Scientist: The target is the fructose-specific PTS system IIB subunit from Bacillota: MIAVCACPTGIAHTYMAQAALEKAALGRGHDIKIETQGAMGIENELSMQDVAEAQVIIFAVGVNVEGEERFHGKPSIMVEVGKAIENPAVVIEKAEKKGEEV

The starting antibody Fv, numbered sequentially along each chain, is: VH: QVQLQQSGPRLVRPSQTLSLTCAISGDSISSIGASWSWIRQSPSRGLEWLGRTIYYKRWLNDYAVSVKSRITVNPDTSRNQFTLQLNSVTPEDTALYYCARLDFVPPGDDDDPKEYWGQGTLVTVSS VL: QSALTQPASVSGSPGQSITISCTGTSSDIGYGFYVNWYQQHPDKAPKVLLYEDSKRPSGVSSRFSGSKSGNTASLTISGLQAEDQADYHCSSLNEDVQLVFGGGTKLTVL

Co-folded model of the target and the binder:
Amino acid sequence: MIAVCACPTGIAHTYMAQAALEKAALGRGHDIKIETQGAMGIENELSMQDVAEAQVIIFAVGVNVEGEERFHGKPSIMVEVGKAIENPAVVIEKAEKKGEEV
Amino acid sequence: QVQLQQSGPRLVRPSQTLSLTCAISGDSISSIGASWSWIRQSPSRGLEWLGRTIYYKRWLNDYAVSVKSRITVNPDTSRNQFTLQLNSVTPEDTALYYCARLDFVPPGDDDDPKEYWGQGTLVTVSS
Amino acid sequence: QSALTQPASVSGSPGQSITISCTGTSSDIGYGFYVNWYQQHPDKAPKVLLYEDSKRPSGVSSRFSGSKSGNTASLTISGLQAEDQADYHCSSLNEDVQLVFGGGTKLTVL
């Protein structure tokens, strides 16, 4: 499982979403790697191997994702940053279902 | 248990900087998932969230749009406290100021939310 | 003014039930955004009364209940008591992840 968090309004929102998703995914027994895109640029960048190995990608975004072409053809869900922060468990559950539908 | 103790001046002149301090006891300011906020209260606007500092991998700040150009919230891990600086104050900044812990990560089903408030500091901005 | 709208005041007699509303936009309290409720007695800081729309912290009476439907959250106090006389505030995160409060409701127990 992989994710990209990107938020236009501030650095804190991106990392808050990252923290919430990491906690929820680990609590459900998933390995997750999360790239952030914000004022500091791209951090924890997803490699093409990371993308190839993942069954699903989560976009927790308020802006367009830089380097979006890396993810073409990967099963994905897209959610607002705020929803990923307040109710990450629902987001992880949706990602699980999406990954199973492949 | 966890207590938040506020300090700072009660009278500030217009155009000056309002500075308040919130000292934390019973827990670390660097607690993961903790969000340390400043909130103010006035009769005309009620409760108004001003901003926060949080620790996740690094210190992160987030400010209300209405004050974003004038506000700074600074953590001080060595003293286990955080501060509010509000620049260029006007009489409309007169309010009762609270510091609070308002976590952003939801508690577990069996846990209470971690919310703690300081005692409040009434700050008057006048000539 | 306040992003969330509450009635300015509500009154009731001991033993009655009262309801305080909190209304915002879908970007403030819509789907996926939780509402918290705070009780504030005079000269005291607000105290969390309900969180996640309807959950009660330990020590909060079951007389306090909450619900949310659409863009409106409700706090209901049953079996009204004199000590319930206080200010009540709702809050939510908005879609920009900023904390917003209602204007507050003064409850008077007659």

Colleague: Every structure and outcome here comes from computed predictions, with nothing measured.

Scientist: Is the mutant with heavy S31T and light Y34R a gain or a loss for binding?

Colleague: A predicted loss. Light Y34, in CDR-L1, rests against target E86, makes a backbone hydrogen bond with it, and also bonds to target N87. Heavy S31 has no steady contact. The mutant cannot be placed reliably, so losing the tyrosine is the likelier cause, though the replacements aren't separated.

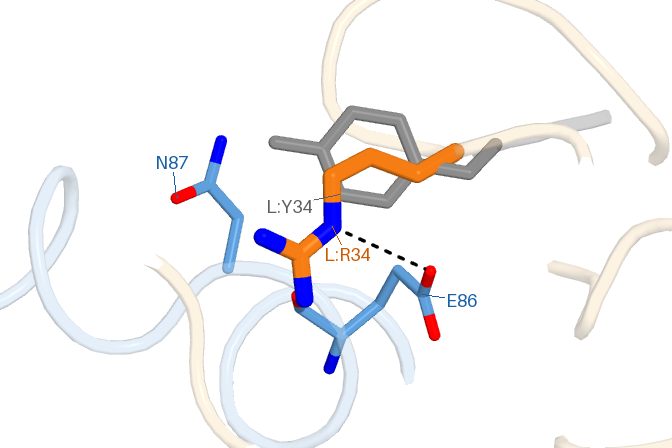
Light Y34R beside target E86 and N87, with the old side chain gray, the new one orange and target residues blue. Only one of the repeated predictions is pictured each time, with dashes for its possible hydrogen bonds; the discussion ignores those that don't recur across predictions.

Scientist: Estimate whether heavy P106V improves, impairs or maintains binding.

Colleague: It is expected to impair it. Heavy P106, in CDR-H3, only grazes target K23, I85 and E86, and the valine mutant has no dependable pose. Such light contacts explain little; proline may instead help hold the loop's shape.

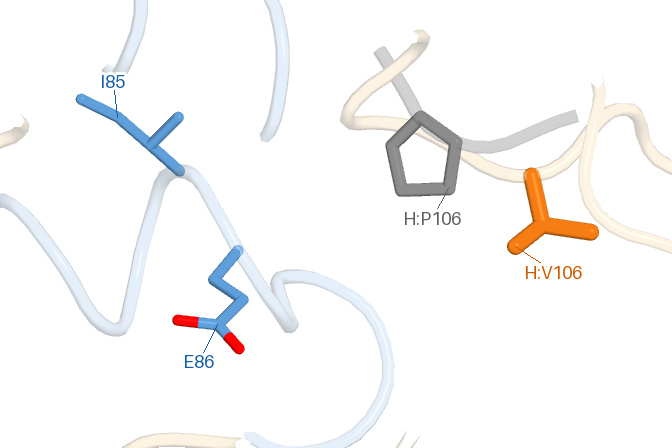
Heavy P106V near target I85 and E86.

Scientist: Would heavy V105E with light L93R hurt how this binder sticks?

Colleague: No real effect is predicted, so neither is kept. Heavy 105 trades packing against target K23 for a salt bridge, while light R93 still lies against target E86 and adds a salt bridge there. The charges match, but contacts shift elsewhere: heavy R52 leaves target M16, and light D96 loses its backbone bond to target H13. Those losses may offset the gains.

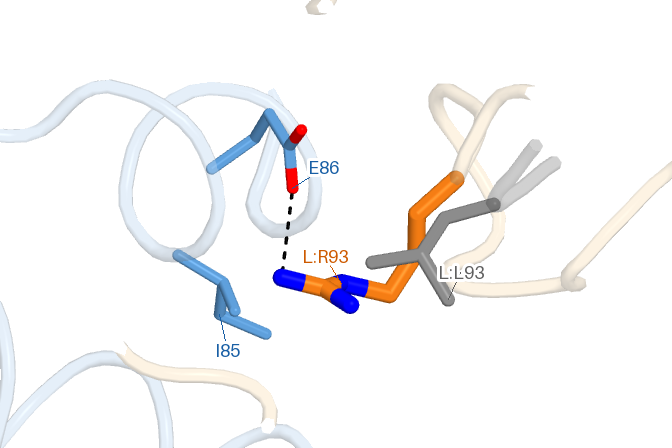
Light L93R with target I85 and E86.

Scientist: In your view, do heavy R52W and light Y31F make a gain or a loss?

Colleague: A loss, by the predictions. Heavy R52, in CDR-H2, lies against target M16, whereas light Y31 only brushes target K83. No trustworthy arrangement emerges for the mutant. A rigid tryptophan may fit poorly where the flexible arginine sits, but that is an inference from a paired change.

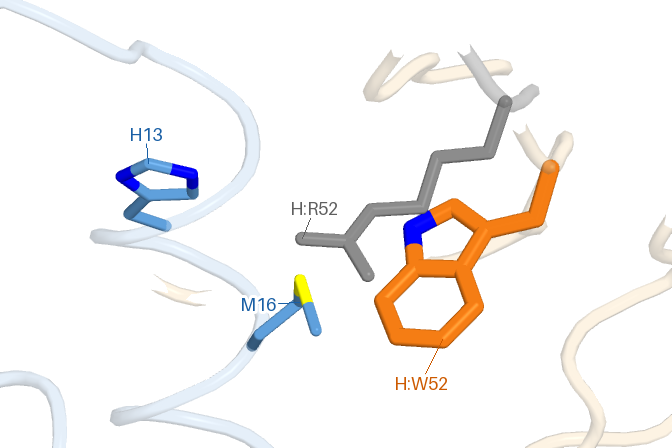
Heavy R52W beside target H13 and M16.

Scientist: Does light L93D improve, impair or maintain binding?

Colleague: It is predicted to impair it severely. Light L93, in CDR-L3, touches target E86, and the mutant cannot be positioned with confidence. Aspartate would bring a negative charge near that glutamate. Repulsion is plausible, and fits the tolerance for arginine here in the earlier pair.

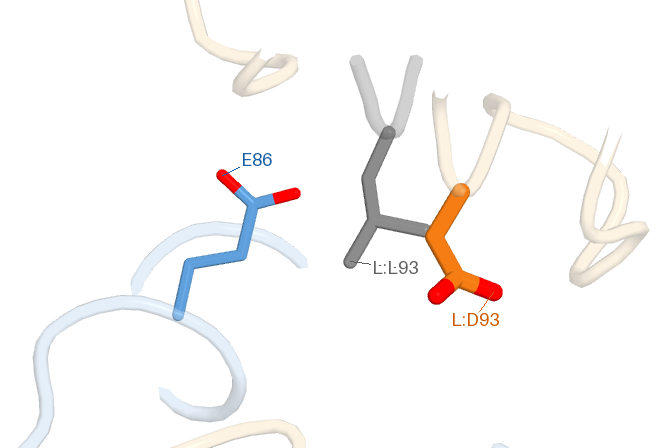
Light L93D next to target E86.

Scientist: Would light F33Y hurt binding?

Colleague: No, it's predicted to help, and this becomes the best design so far. Light F33, in CDR-L1, meets only target G82, while tyrosine covers target G82, K83 and E86. The added hydroxyl may suit this charged stretch of helix while the ring preserves the packing. Nearby contacts rearrange: light Y31 reaches target E80, light L93 eases off target E86, and light V97 takes over the backbone bond to target H13 from light D96.

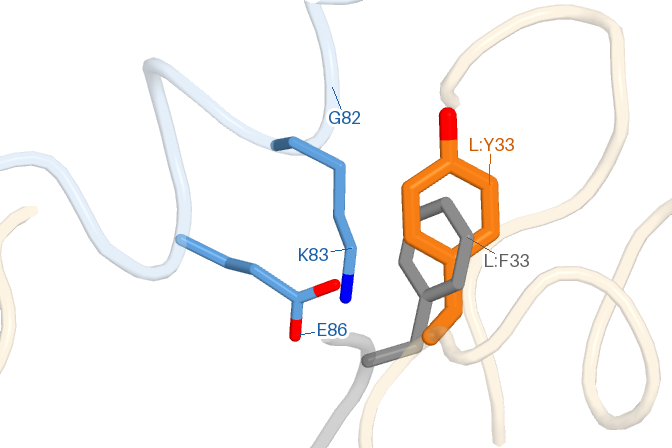
Light F33Y with target G82, K83 and E86.

Scientist: Is adding heavy I54L and heavy L60A a gain or a loss?

Colleague: A computed gain, and both join light Y33 in the best design so far. These CDR-H2 positions keep their partners, target M16 for heavy 54 and target A12 and Y15 for heavy 60, while heavy F104 loses touch with target I85. The contacts don't explain the improvement, and neither replacement can take sole credit.

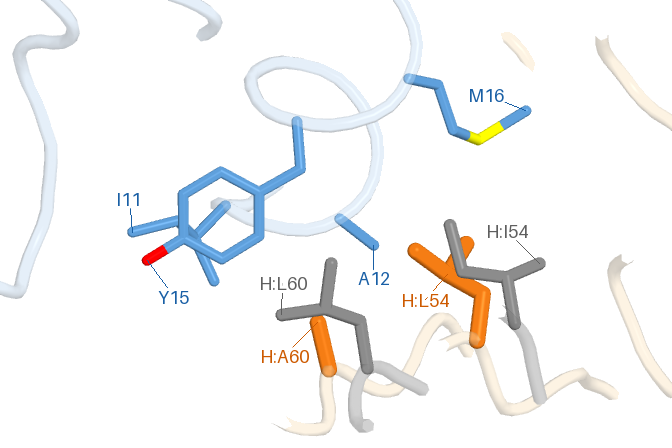
Heavy L60A and I54L among target I11, A12, Y15 and M16.

Scientist: Estimate what light N94D with light E95S does to binding.

Colleague: It likely maintains predicted binding, and the pair isn't carried forward. Neither CDR-L3 position holds a steady contact with the target before or after, which may be why moving the negative charge along by one residue matters little.

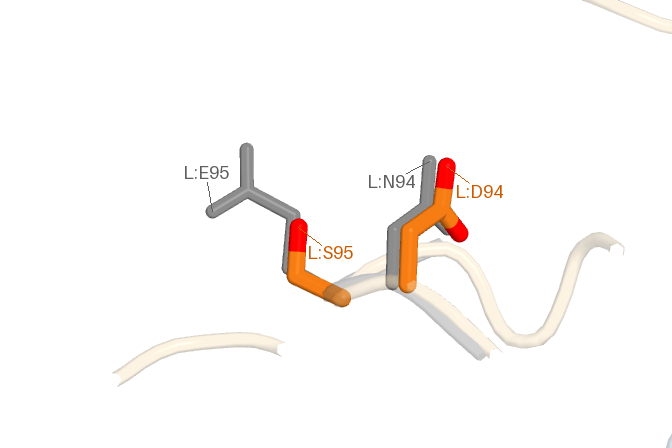
Light N94D and E95S, with no target residue close enough to draw.

Scientist: Would heavy L54W with light D96H hurt?

Colleague: Yes, it's predicted to hurt badly. Heavy W54 retains target M16 and adds target A12, and light 96 swaps packing against target T9 for a backbone bond to target H13. However, heavy Y56 and A60 both lose target Y15, and light Y33 loses target K83. The bulky tryptophan may displace its neighbours, though the histidine could contribute too.

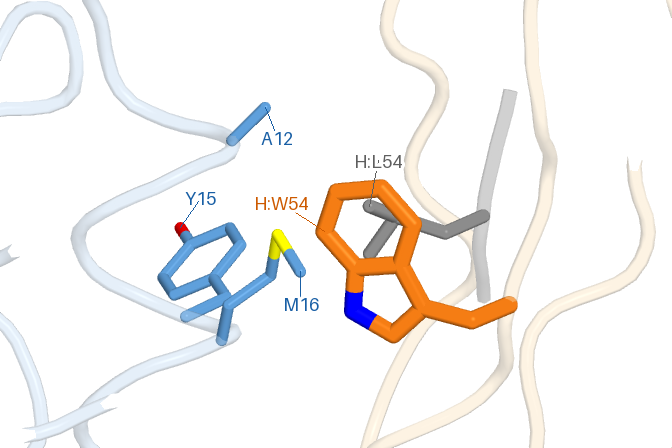
Heavy L54W with target A12, Y15 and M16.

Scientist: Gain or loss for heavy A60L with light Y31A?

Colleague: Seemingly a wash in the predictions, so the best design so far stands. Leucine at heavy 60 meets target A12 and Y15, just as alanine does. Light 31 gives up packing against target E80 and K83 for a backbone bond to K83, and a new hydrogen bond from light Y33 to target E80 may help compensate for the missing ring.

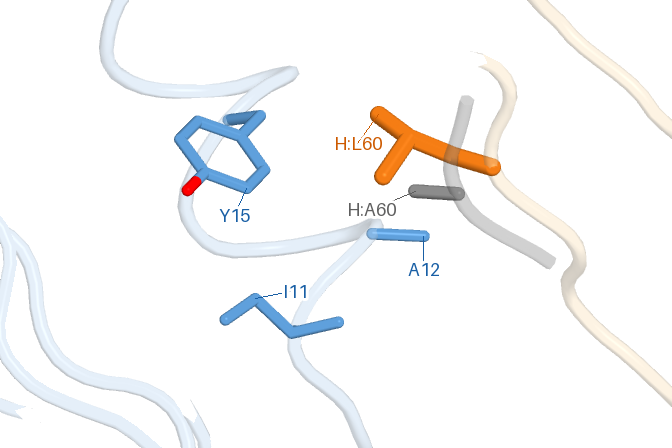
Heavy A60L near target I11, A12 and Y15.

Scientist: Do heavy L54V and light L93N improve, impair or maintain binding?

Colleague: They are expected to impair it greatly. Heavy V54 still meets target M16, and light 93 remains only marginally in contact. The losses lie elsewhere: light Y31 leaves target E80 and K83, and light Y34 loses its backbone bond to target E86. Light E95 also approaches the like-charged target E80. This suggests disturbed light-chain loops, without isolating either replacement.

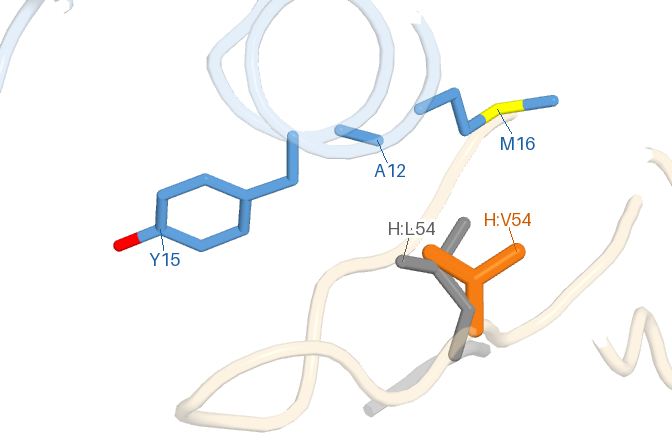
Heavy L54V beside target A12, Y15 and M16.

Scientist: Would heavy R58K with light Y31F weaken the hold on the target?

Colleague: No, it's expected to help, giving a new best design so far. Heavy K58 loses arginine's hydrogen bond to target Y15 but keeps the packing there and the salt bridge to target E43. Light F31 stays against target E80 and K83 and adds a backbone bond to K83. Heavy K57 also gains a salt bridge to target E22. Either replacement, or both, could be responsible.

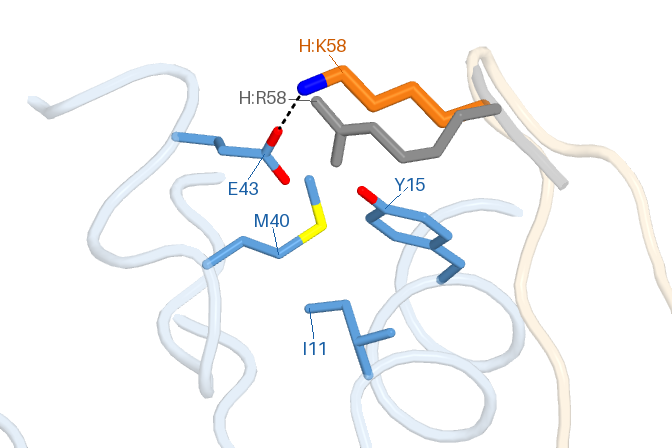
Heavy R58K with target I11, Y15, M40 and E43.

Scientist: Is light G32L with light Y33F a gain or a loss?

Colleague: A large predicted loss. Light G32 only skims target E86, whereas leucine settles against target K83. Light F33 retreats to target G82 alone, and light F31 loses target E80 and K83. Removing the hydroxyl reverses an earlier favourable replacement, and the leucine may also crowd the loop.

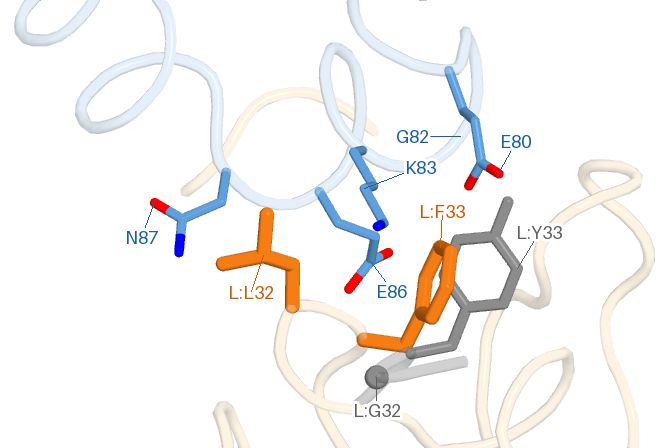
Light Y33F and G32L among target E80, G82, K83, E86 and N87.

Scientist: Estimate the effect of light D96S with light V97H.

Colleague: Modelled binding is much poorer. Light D96 has packing and a backbone bond with target T9, which serine hardly reaches. Light H97 remains against target H13 and G82 and bonds to the G82 backbone, but lacks valine's backbone bond to target H13. Light Y33 also loses target K83. The new bond apparently cannot make up for these losses.

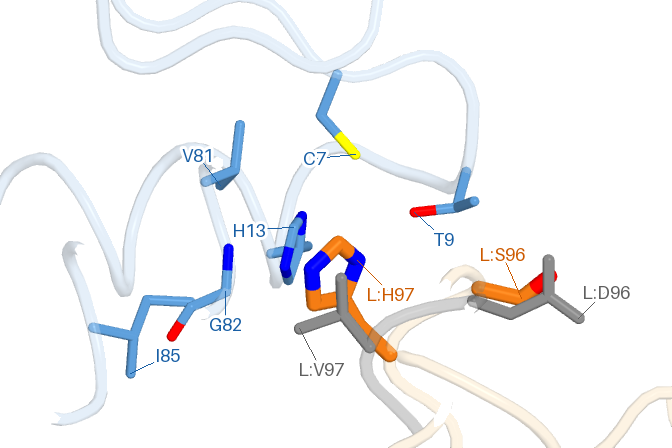
Light V97H and D96S with target C7, T9, H13, V81, G82 and I85.

Scientist: Would heavy R52K with light Y34P hurt binding?

Colleague: Yes, the predicted damage is large. Heavy R52 normally contacts target M16, and light Y34 engages target E86 and N87; the mutant has no reliable placement. Proline removes both the aromatic ring and the backbone amide hydrogen, so it could disrupt those bonds, although the lysine's share is unknown.

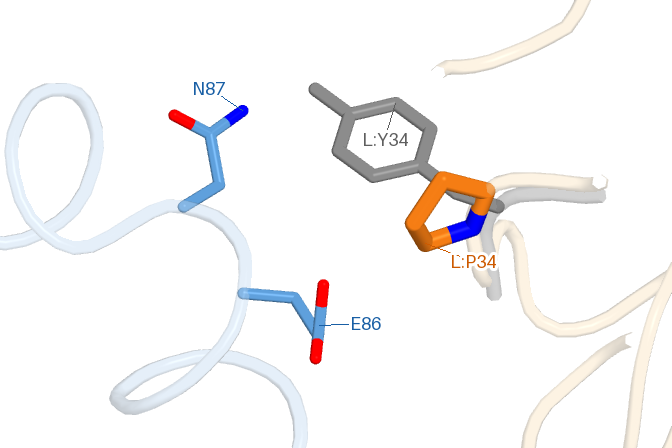
Light Y34P beside target E86 and N87.

Scientist: Do heavy K58R and heavy A60V amount to a gain or a loss?

Colleague: Neither, as computed, so they aren't kept. Heavy R58 recovers the hydrogen bond to target Y15 and reaches target M40, while heavy V60 adds target I11. Meanwhile heavy K57 exchanges its salt bridge with target E22 for contacts with target Y15 and Q18, possibly cancelling the benefit.

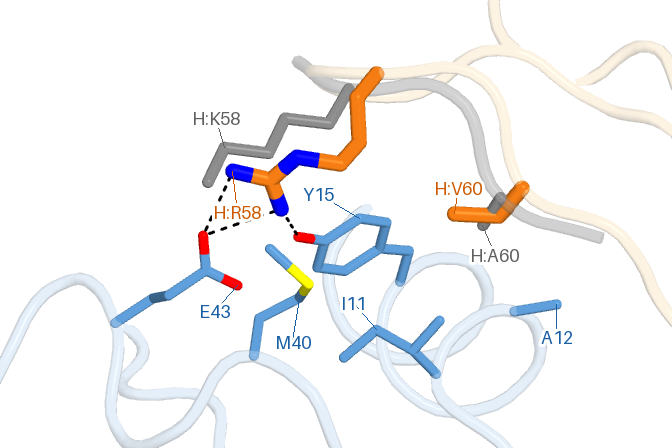
Heavy K58R and A60V with target I11, A12, Y15, M40 and E43.

Scientist: Does heavy F104M with light V97T improve, impair or maintain binding?

Colleague: It is predicted to impair it sharply. Heavy F104 covers target M16 and A19, while light V97 sits against target H13 and G82. The mutant's pose is too uncertain to read. Losing the ring, adding a polar group at a packing position, or both may be costly.

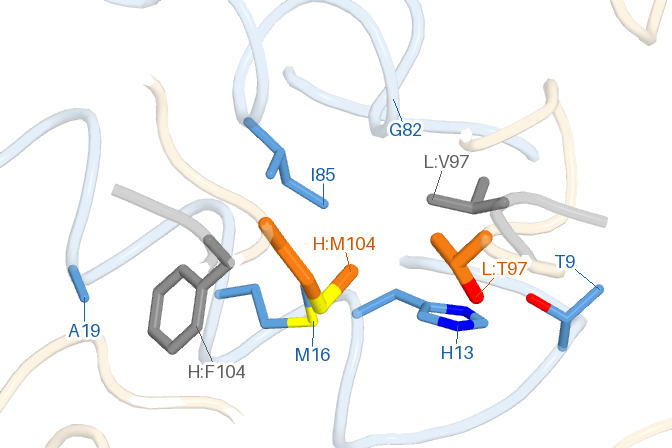
Light V97T and heavy F104M, laid onto the earlier design's pose, with target T9, H13, M16, A19, G82 and I85.

Scientist: Would heavy L54I with heavy F104P hurt?

Colleague: Yes, it's predicted to. Heavy I54 keeps target M16 and adds target A12. Heavy P104 also keeps target M16 but trades target A19 for I85. Heavy V105 loses target K23, and heavy K57 loses its salt bridge to target E22. Proline may reshape CDR-H3, though its effect isn't isolated.

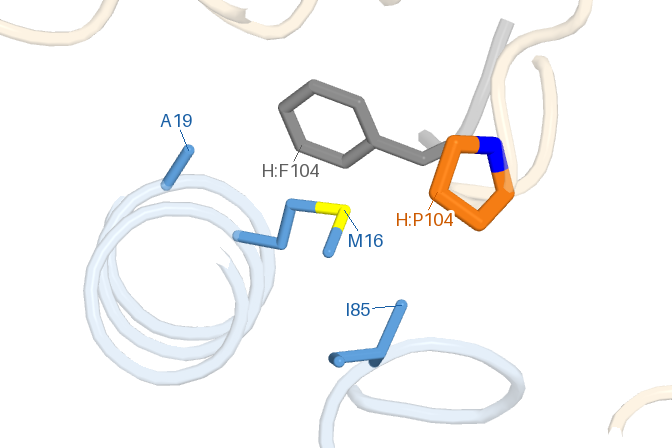
Heavy F104P near target M16, A19 and I85.

Scientist: Which design ranks best overall?

Colleague: The one carrying heavy I54L, R58K and L60A with light Y31F and F33Y. Its predicted binding is far better than the start's, with moderate confidence in the modelled interface. Its sequence is: VH: QVQLQQSGPRLVRPSQTLSLTCAISGDSISSIGASWSWIRQSPSRGLEWLGRTLYYKKWANDYAVSVKSRITVNPDTSRNQFTLQLNSVTPEDTALYYCARLDFVPPGDDDDPKEYWGQGTLVTVSS VL: QSALTQPASVSGSPGQSITISCTGTSSDIGFGYYVNWYQQHPDKAPKVLLYEDSKRPSGVSSRFSGSKSGNTASLTISGLQAEDQADYHCSSLNEDVQLVFGGGTKLTVL

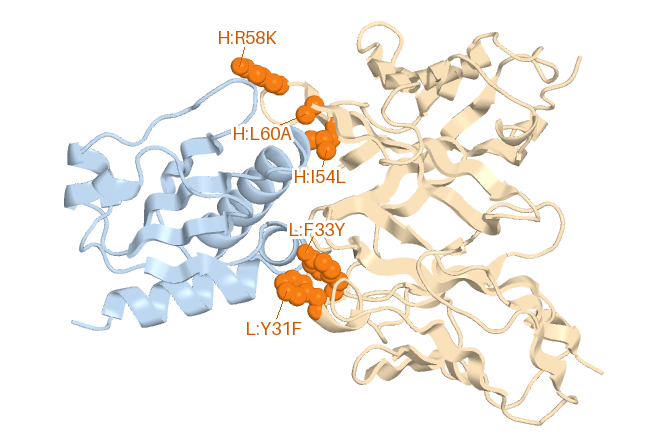
The whole final complex, with the target pale blue, the binder pale orange and side chains that differ from the start as orange spheres.

Scientist: So what does this target want from a binder?

Colleague: Along target A12, Y15, M16 and A19, the predictions favor nonpolar packing: leucine at heavy 54, a small or medium aliphatic residue at heavy 60, and phenylalanine at heavy 104, with heavy R52 retained against M16. Polar partners surround that patch: heavy Y56 and K57 for target E22, a positive heavy 58 for target E43, and heavy D62 for target H13.

Across target E80 to N87, they favor aromatic light F31, Y33 and Y34, with the clearest evidence for Y33. Light D96 and V97 supply backbone bonds to target T9 and H13.

They disfavor aspartate at light 93, near target E86, and valine in place of heavy P106. Less certainly, because the replacements come in pairs, they disfavor tryptophan at heavy 52 or 54, bulk at light 32, and replacing light Y34, light V97 or heavy F104. They favor preserving neighbouring contacts over adding a new one at their expense.